The target was an FHA domain-containing protein from Actinomycetes.

Target sequence: MGFLDKAEARIESTVVSMFSKLSKKQLQPIEISQAVKNAMDVAATAPGRDRTLVPHRYLIKLSPQDKDNLSDQLLRAIGSEVANYAGQKSYQLTGELELKVLADQKVARGRIQVGSAAVGSLVSWKPIISYDGQRLELSSGTTSFGRDASADVAIDDRGLSRIHFEIAFNGDVAAIRDLQSTNGTFVDGSRVNEVVLRSGSKITAGRTEFDFELLALTGEPSE

Starting binder sequence: MDADTLLIMKRTANALFALSFSDALSREDRRAARRAFRRVNRVFKRRRAAFQREIEREWDEAD

The two are predicted to dock like this:
């Protein structure tokens, strides 16, 4: 017996017969919990291992009419369901779950807007490649590696092709692509053509070994 | 902007990223998928950041 079934039963038993003619316009509890889950999925970020971090604060914006119909008891039930969802998804909340409800006349009746609120900082990712005692932060976009000066990162290694491989980074996810190298590109011991990189991936090309990391940064709240 | 639209953008970007590594696509099609991924993901991140800032202002002002 799921949390949502229990929450719906309480709401339906209390008010359904009284508002049956208006039920098409009344917002149902499962719609609100689903909207919070969607906002959580949007904000979810993976710090490179098997952990997924999500914010713990969510602002629910409803029409004034829909807010007036939302009891504290129902909001607590929605919070419990959202916490259970985070557990099912193996999300790690950044703190104890908080839901606030705001009446907003810009939100049409029957509509829900939910967004997450950060707790003092933003999480962003910094991709680091380390090789030969050097440590290099990669830019968003594509970085090429090779023996030749025309590569973005030129390495004095006779086993590297002139332009050997590239790493692409989108701000959250990194991937590596072999650029038709003579000796191949290896990730964690396996020859690859194109693969997604994880934090801790070890790249071998030519005689050079590269360690890839994604480091979580606390971002500045203001820009 | 709302969370539902942002979620569609996120899922679209993730699907394009996955396509850029698909054995079912030619090399040229994988490159095209990667370019499309970069464009959609940039929009997603910009819009998510703007939406987040709006929510943070409203959070401080709510109850």
């Amino acid at each position: 017996m799921g949390f949502l079934d229990k929450a719906e039963a309480r709401i339906e038993s209390t008010v359904v017969s009284m508002f049956s003619k208006l039920s098409k316009k009344q917002l149902q509890p499962i719609e609100i919990s689903q909207a919070v889950k969607n906002a959580m999925d949007v904000a979810a970020t993976a710090p490179g291992r098997d952990r997924t971090l999500v914010p713990h604060r969510y602002l629910i914006k409803l029409s004034p009419q829909d807010k007036d119909n939302l009891s504290d008891q129902l909001l607590r039930a929605i919070g419990s369901e959202v916490a259970n969802y985070a557990g099912q998804k193996s999300y790690q909340l950044t703190g104890e779950l908080e839901l606030k409800v705001l009446a907003d006349q810009k939100v049409a009746r029957g509509r829900i807007q939910v967004g997450s609120a950060a707790v003092g900082s933003l999480v962003s990712w910094k991709p680091i490649i380390s090789y030969d005692g050097q440590r290099l932060e990669l830019s968003s976009g594509t970085t090429s590696f090779g023996r030749d000066a025309s590569a973005d990162v030129a390495i004095d290694d006779r086993g590297l092709s002139r332009i050997h491989f590239e790493i692409a980074f989108n701000g959250d996810v990194a991937a590596i692509r072999d650029l038709q190298s003579t000796n191949g590109t290896f990730v964690d011991g396996s020859r690859v053509n194109e693969v997604v990189l994880r934090s801790g991936s070890k790249i071998t090309a030519g005689r050079t070994e590269f360690d890839f990391e994604l480091l979580a940064l606390t971002g500045e709240p203001s820009e | 902007m709302d969370a539902d639209t942002l979620l569609i953008m996120k899922r679209t970007a993730n699907a394009l990223f996955a396509l850029s590594f698909s054995d079912a696509l030619s090399r040229e099609d994988r490159r095209a998928a990667r370019r499309a991924f970069r464009r959609v993901n940039r929009v997603f991140k910009r819009r998510r950041a703007a939406f987040q800032r709006e929510i943070e202002r409203e959070w401080d002002e709510a109850d």

All structures and effects described here were predicted rather than measured, and real binding may differ.

The first step was W59Y, in the binder's second helix. Trp59 lay against target Arg57, Tyr58, Leu59, Glu98, Lys100 and Ala117, with a backbone hydrogen bond to Lys100. Predicted affinity was essentially unchanged, so the starting design remained the baseline. Tyrosine kept most of these contacts and hydrogen-bonded to Glu98, while binder Glu54 lost its salt bridge to target Lys61. Either aromatic ring seemed able to cover this patch.

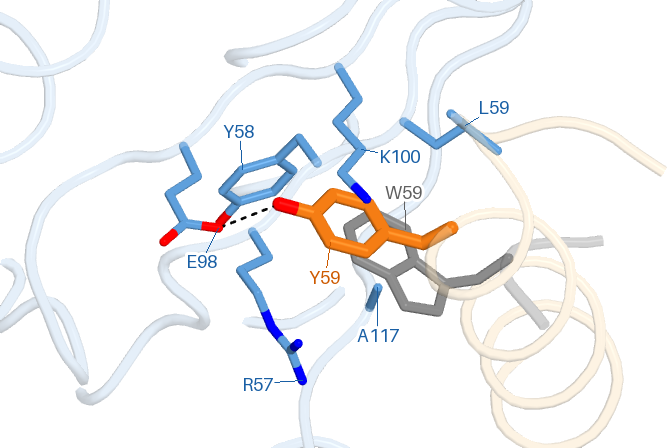
W59Y, with the old side chain in gray, the new one in orange, and target Arg57, Tyr58, Leu59, Glu98, Lys100 and Ala117 in blue. Here and below, any dashes link polar atoms that lie close in one sampled model; some don't hold up in repeat predictions, and the text doesn't count them.

Step two, K10Q, replaced a first-helix lysine that hydrogen-bonded to the backbone of target Asp41, Val42 and Ala44. Computed binding went down sharply, and the variant could not be placed reliably on the target. Lysine's charged tip probably suited the backbone carbonyls exposed where the target helix ends, which a shorter, neutral amide would engage less well.

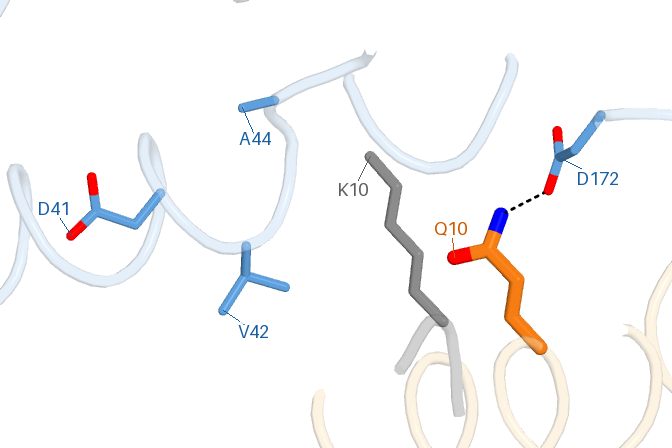
K10Q beside target Asp41, Val42, Ala44 and Asp172.

Step three, K10I, exchanged the same backbone-bonding lysine for a branched hydrophobic residue. The predicted effect was strongly negative, again with no dependable binding arrangement. Isoleucine's side chain cannot donate hydrogen bonds. Together with the glutamine result, this suggested that the site needed lysine's reach, its charge, or both.

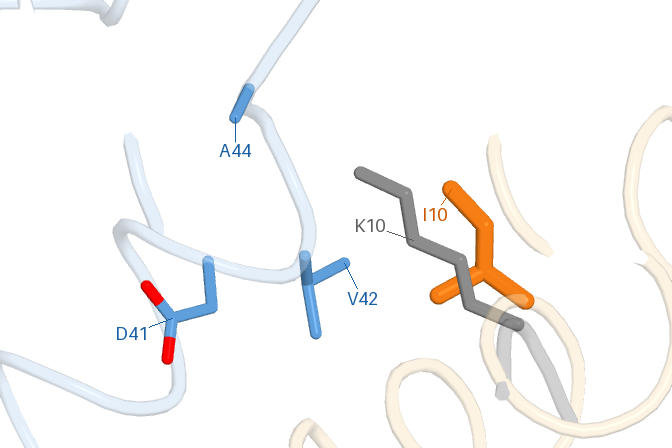
K10I laid onto the earlier design's pose, with target Asp41, Val42 and Ala44.

In step four, I55P changed a second-helix isoleucine that rested on target Leu59, Gly115, Ser116 and Ala117. The modelled interface deteriorated greatly, leaving the binder's placement uncertain. Proline lacks the backbone NH that a helix uses for hydrogen bonding, so it may have distorted the helix as well as removing isoleucine's packing.

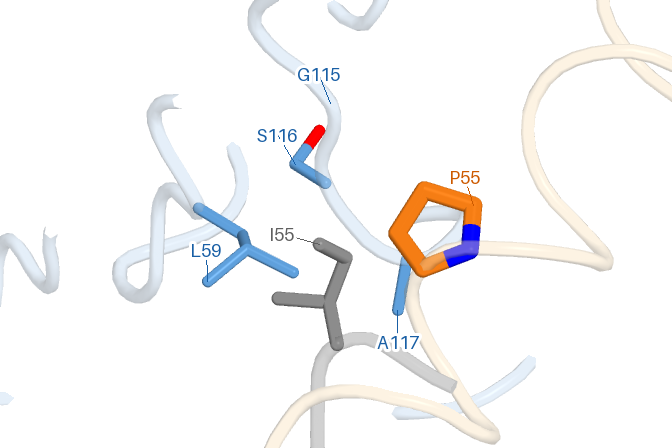
I55P with target Leu59, Gly115, Ser116 and Ala117.

Step five, F44Y, added a hydroxyl to a second-helix ring that contacted target Val42. This variant was predicted to bind far more weakly, and no trustworthy complex emerged. The hydroxyl may have been too bulky or too polar for the space around the ring.

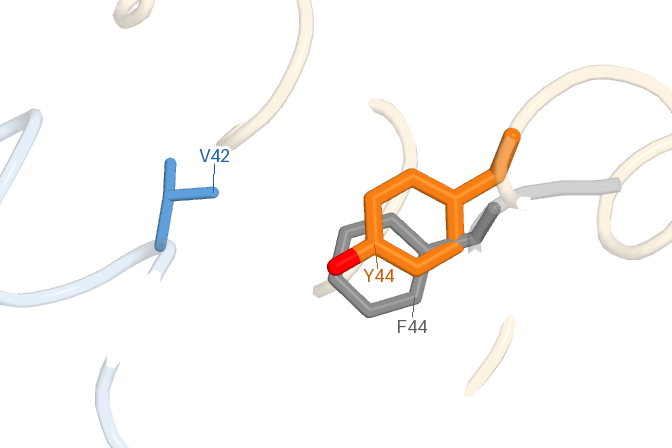
F44Y next to target Val42.

Step six was D63H, at the binder's C-terminus, where aspartate only grazed target Lys67, Lys100 and Val101. Predicted affinity decreased. Histidine brushed Val101 alone, binder Phe44 lost its packing on target Val42, and binder Gln52 lost its hydrogen bonds to target Ser116. A negative charge near the two lysines may have helped, though such faint contacts left the cause unclear.

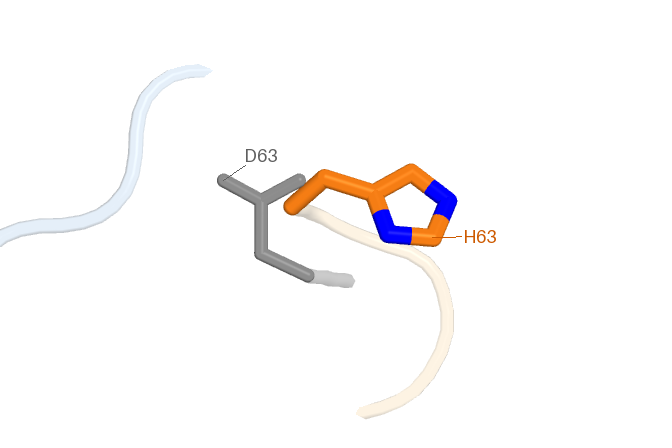
D63H, with the old binder laid onto the new pose and no target residue close enough to draw.

In step seven, E58K reversed a charge on the second helix. Glu58 formed a salt bridge with target Lys61 but also sat near the like-charged target Asp104. Computed binding went down, and the new contacts could not be established with confidence. The attraction to Lys61 probably mattered more than any repulsion from Asp104.

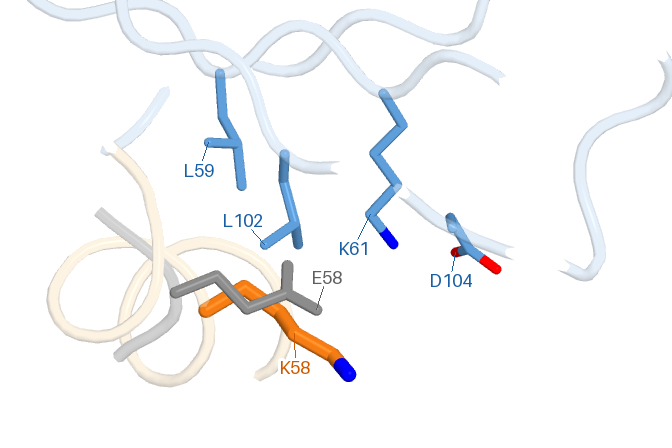
E58K among target Leu59, Lys61, Leu102 and Asp104.

Step eight, I55E, put a carboxylate where isoleucine covered target Leu59 and the strand from Gly115 to Ala117. Predicted affinity decreased steeply, and the binder found no well-defined position. Glutamate is comfortable in helices, so the simplest explanation shared with proline was the loss of a fitted hydrophobic contact, here perhaps compounded by burying a charge.

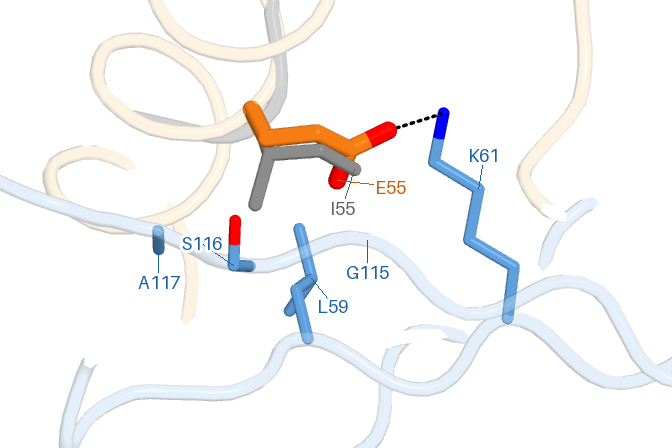
I55E with target Leu59, Lys61, Gly115, Ser116 and Ala117.

Step nine, still made on the starting design, was Q52M. This second-helix glutamine hydrogen-bonded to both the side chain and the backbone of target Ser116. The modelled interface improved, and the variant became the baseline. Methionine settled against target Ala43 and Ala118, although binder Phe51 lost contact with target Val114 and binder Glu54 with target Lys61. Nonpolar packing apparently outweighed the lost hydrogen bonds, which water can also supply.

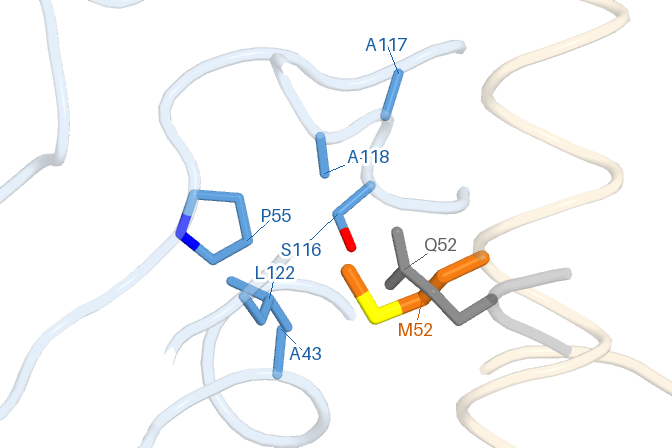
Q52M surrounded by target Ala43, Pro55, Ser116, Ala117, Ala118 and Leu122.

In step ten, F21M altered a first-helix residue that, in this baseline, only skimmed target Glu194. The predicted effect was positive, and the change was carried forward alongside Q52M. Methionine made no persistent contact with the target at this stage, so the contacts did not explain the gain.

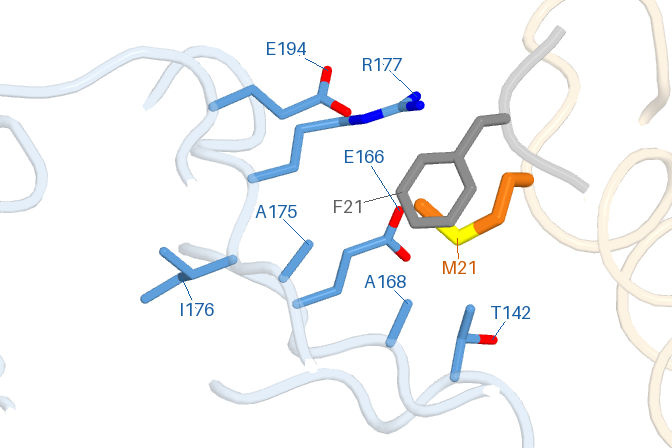
F21M with nearby target residues including Ala168, Ala175, Arg177 and Glu194.

Step eleven, L7P, replaced a first-helix leucine nestled against target Asn38, Asp41 and Val42. The design was predicted to bind much more weakly than the baseline. Proline reached only Val42, and binder Ala3 came away from target Ala39. The smaller side chain and a disturbed helix were both plausible causes.

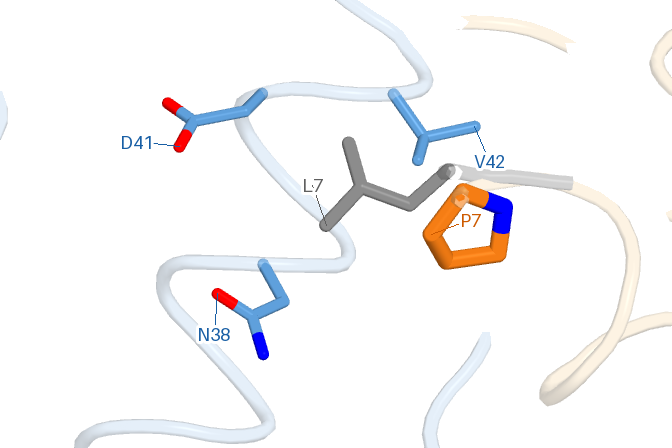
L7P facing target Asn38, Asp41 and Val42.

Step twelve was R31K, at a second-helix position with no lasting target contact. Computed binding stayed about level, and the baseline kept arginine. Lysine likewise found no regular partner, although binder Arg38 gained a hydrogen bond to the backbone of target Ser140. Exchanging one unengaged positive side chain for another probably altered little.

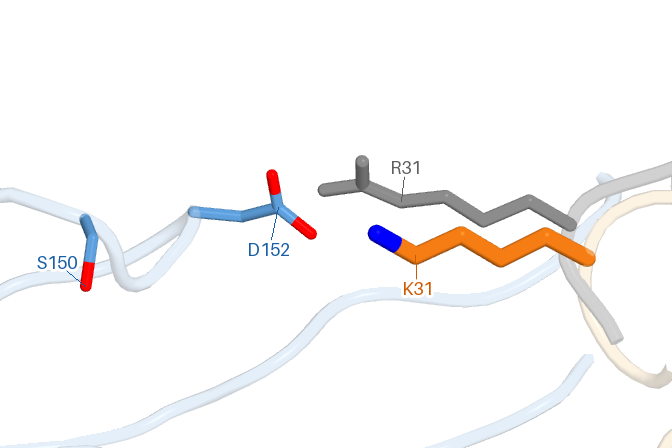
R31K near target Ser150 and Asp152.

In step thirteen, R34N changed an arginine one helical turn further along, which also lacked a stable partner on the target. Predicted affinity increased, and the change joined the baseline. Asparagine lay against target Gly141 and Thr142 and hydrogen-bonded to the Thr142 backbone. Binder Arg38 gained bonds to the backbone of target Ser140 and Thr142, and binder Ala49 met target Pro221, while binder Phe44 loosened from target Val42. The shorter polar side chain may have let the helix sit closer to this stretch of backbone.

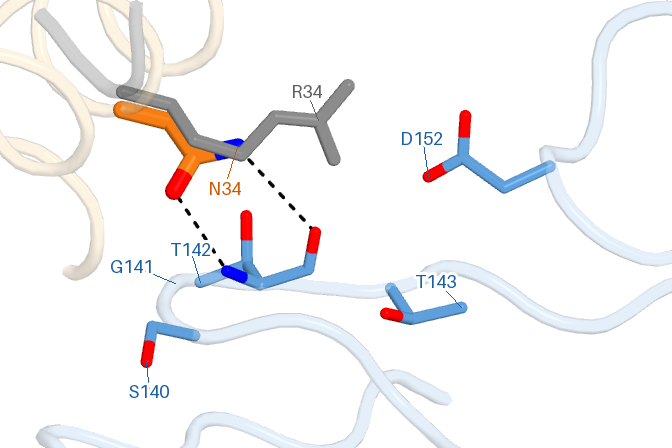
R34N with target Ser140, Gly141, Thr142, Thr143 and Asp152.

Step fourteen, F44L, replaced the ring that by then made only glancing contact with target Val42. The modelled interface deteriorated, so phenylalanine stayed. Leucine had no consistent target contact, and binder Ala49 left target Pro221, although binder Lys10 gained contacts with Val42. Since neither tyrosine nor leucine could stand in for it, phenylalanine's particular shape may have helped position the binder's helices.

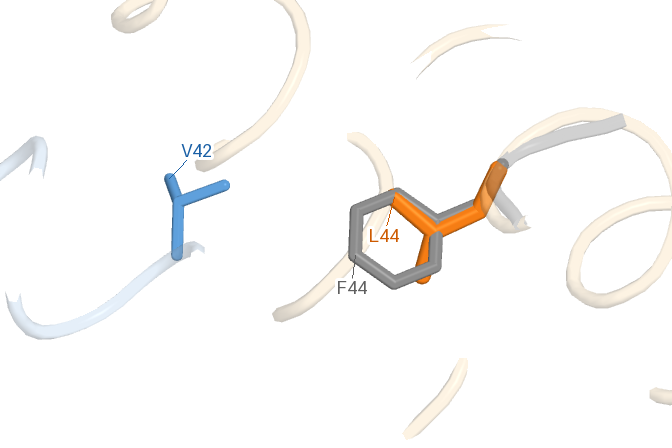
F44L beside target Val42.

Step fifteen, R53A, trimmed a second-helix arginine that formed a salt bridge with target Glu220. The predicted effect was roughly neutral, and the baseline was retained. Alanine did not engage the target, while binder Met52 gained contact with target Leu122. The bridge, made to a loop near the end of the target chain, may have contributed little, or the new packing may have offset its loss.

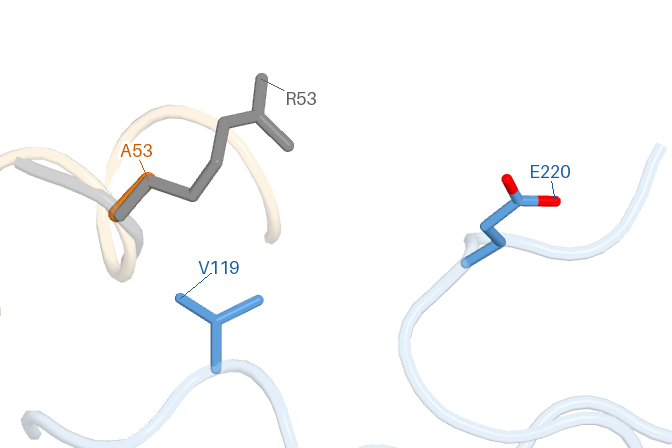
R53A with target Val119 and Glu220.

The best design overall carried Q52M, F21M and R34N. It was predicted to bind far more tightly than the starting binder, with a confidently modelled interface.

Final binder sequence: MDADTLLIMKRTANALFALSMSDALSREDRRAANRAFRRVNRVFKRRRAAFMREIEREWDEAD

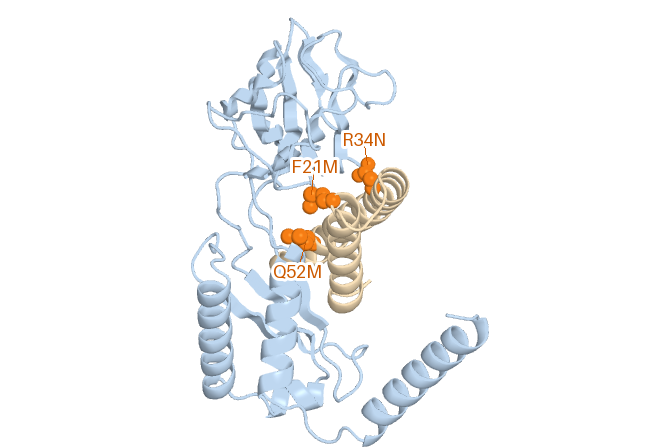
The whole final complex, with the target in pale blue, the binder in pale orange and the side chains that differ from the start as orange spheres.

Taken together, the predictions favored a binder that held several parts of this target. Around the end of the target helix bearing Val42, they favored lysine at binder position 10 for backbone hydrogen bonds, leucine at 7 for packing, and phenylalanine at 44. Along the target strands bearing Leu59 and Ala117, they favored hydrophobic isoleucine at binder position 55, methionine at 52, an acidic residue at 58 facing target Lys61, and either tryptophan or tyrosine at 59.

Near target Gly141 and Thr142, the preference was for a short polar residue, asparagine, at binder position 34. Methionine was preferred to phenylalanine at 21, and in the final complex it touched target Ala168 and made a backbone hydrogen bond to target Arg177. Binder position 31 tolerated lysine when tested, and 53 tolerated alanine. The predictions argued against proline at the helical contacts 7 and 55, shorter neutral residues at 10, a negative charge at 55, a positive one at 58, tyrosine or leucine at 44, and histidine in place of the terminal aspartate.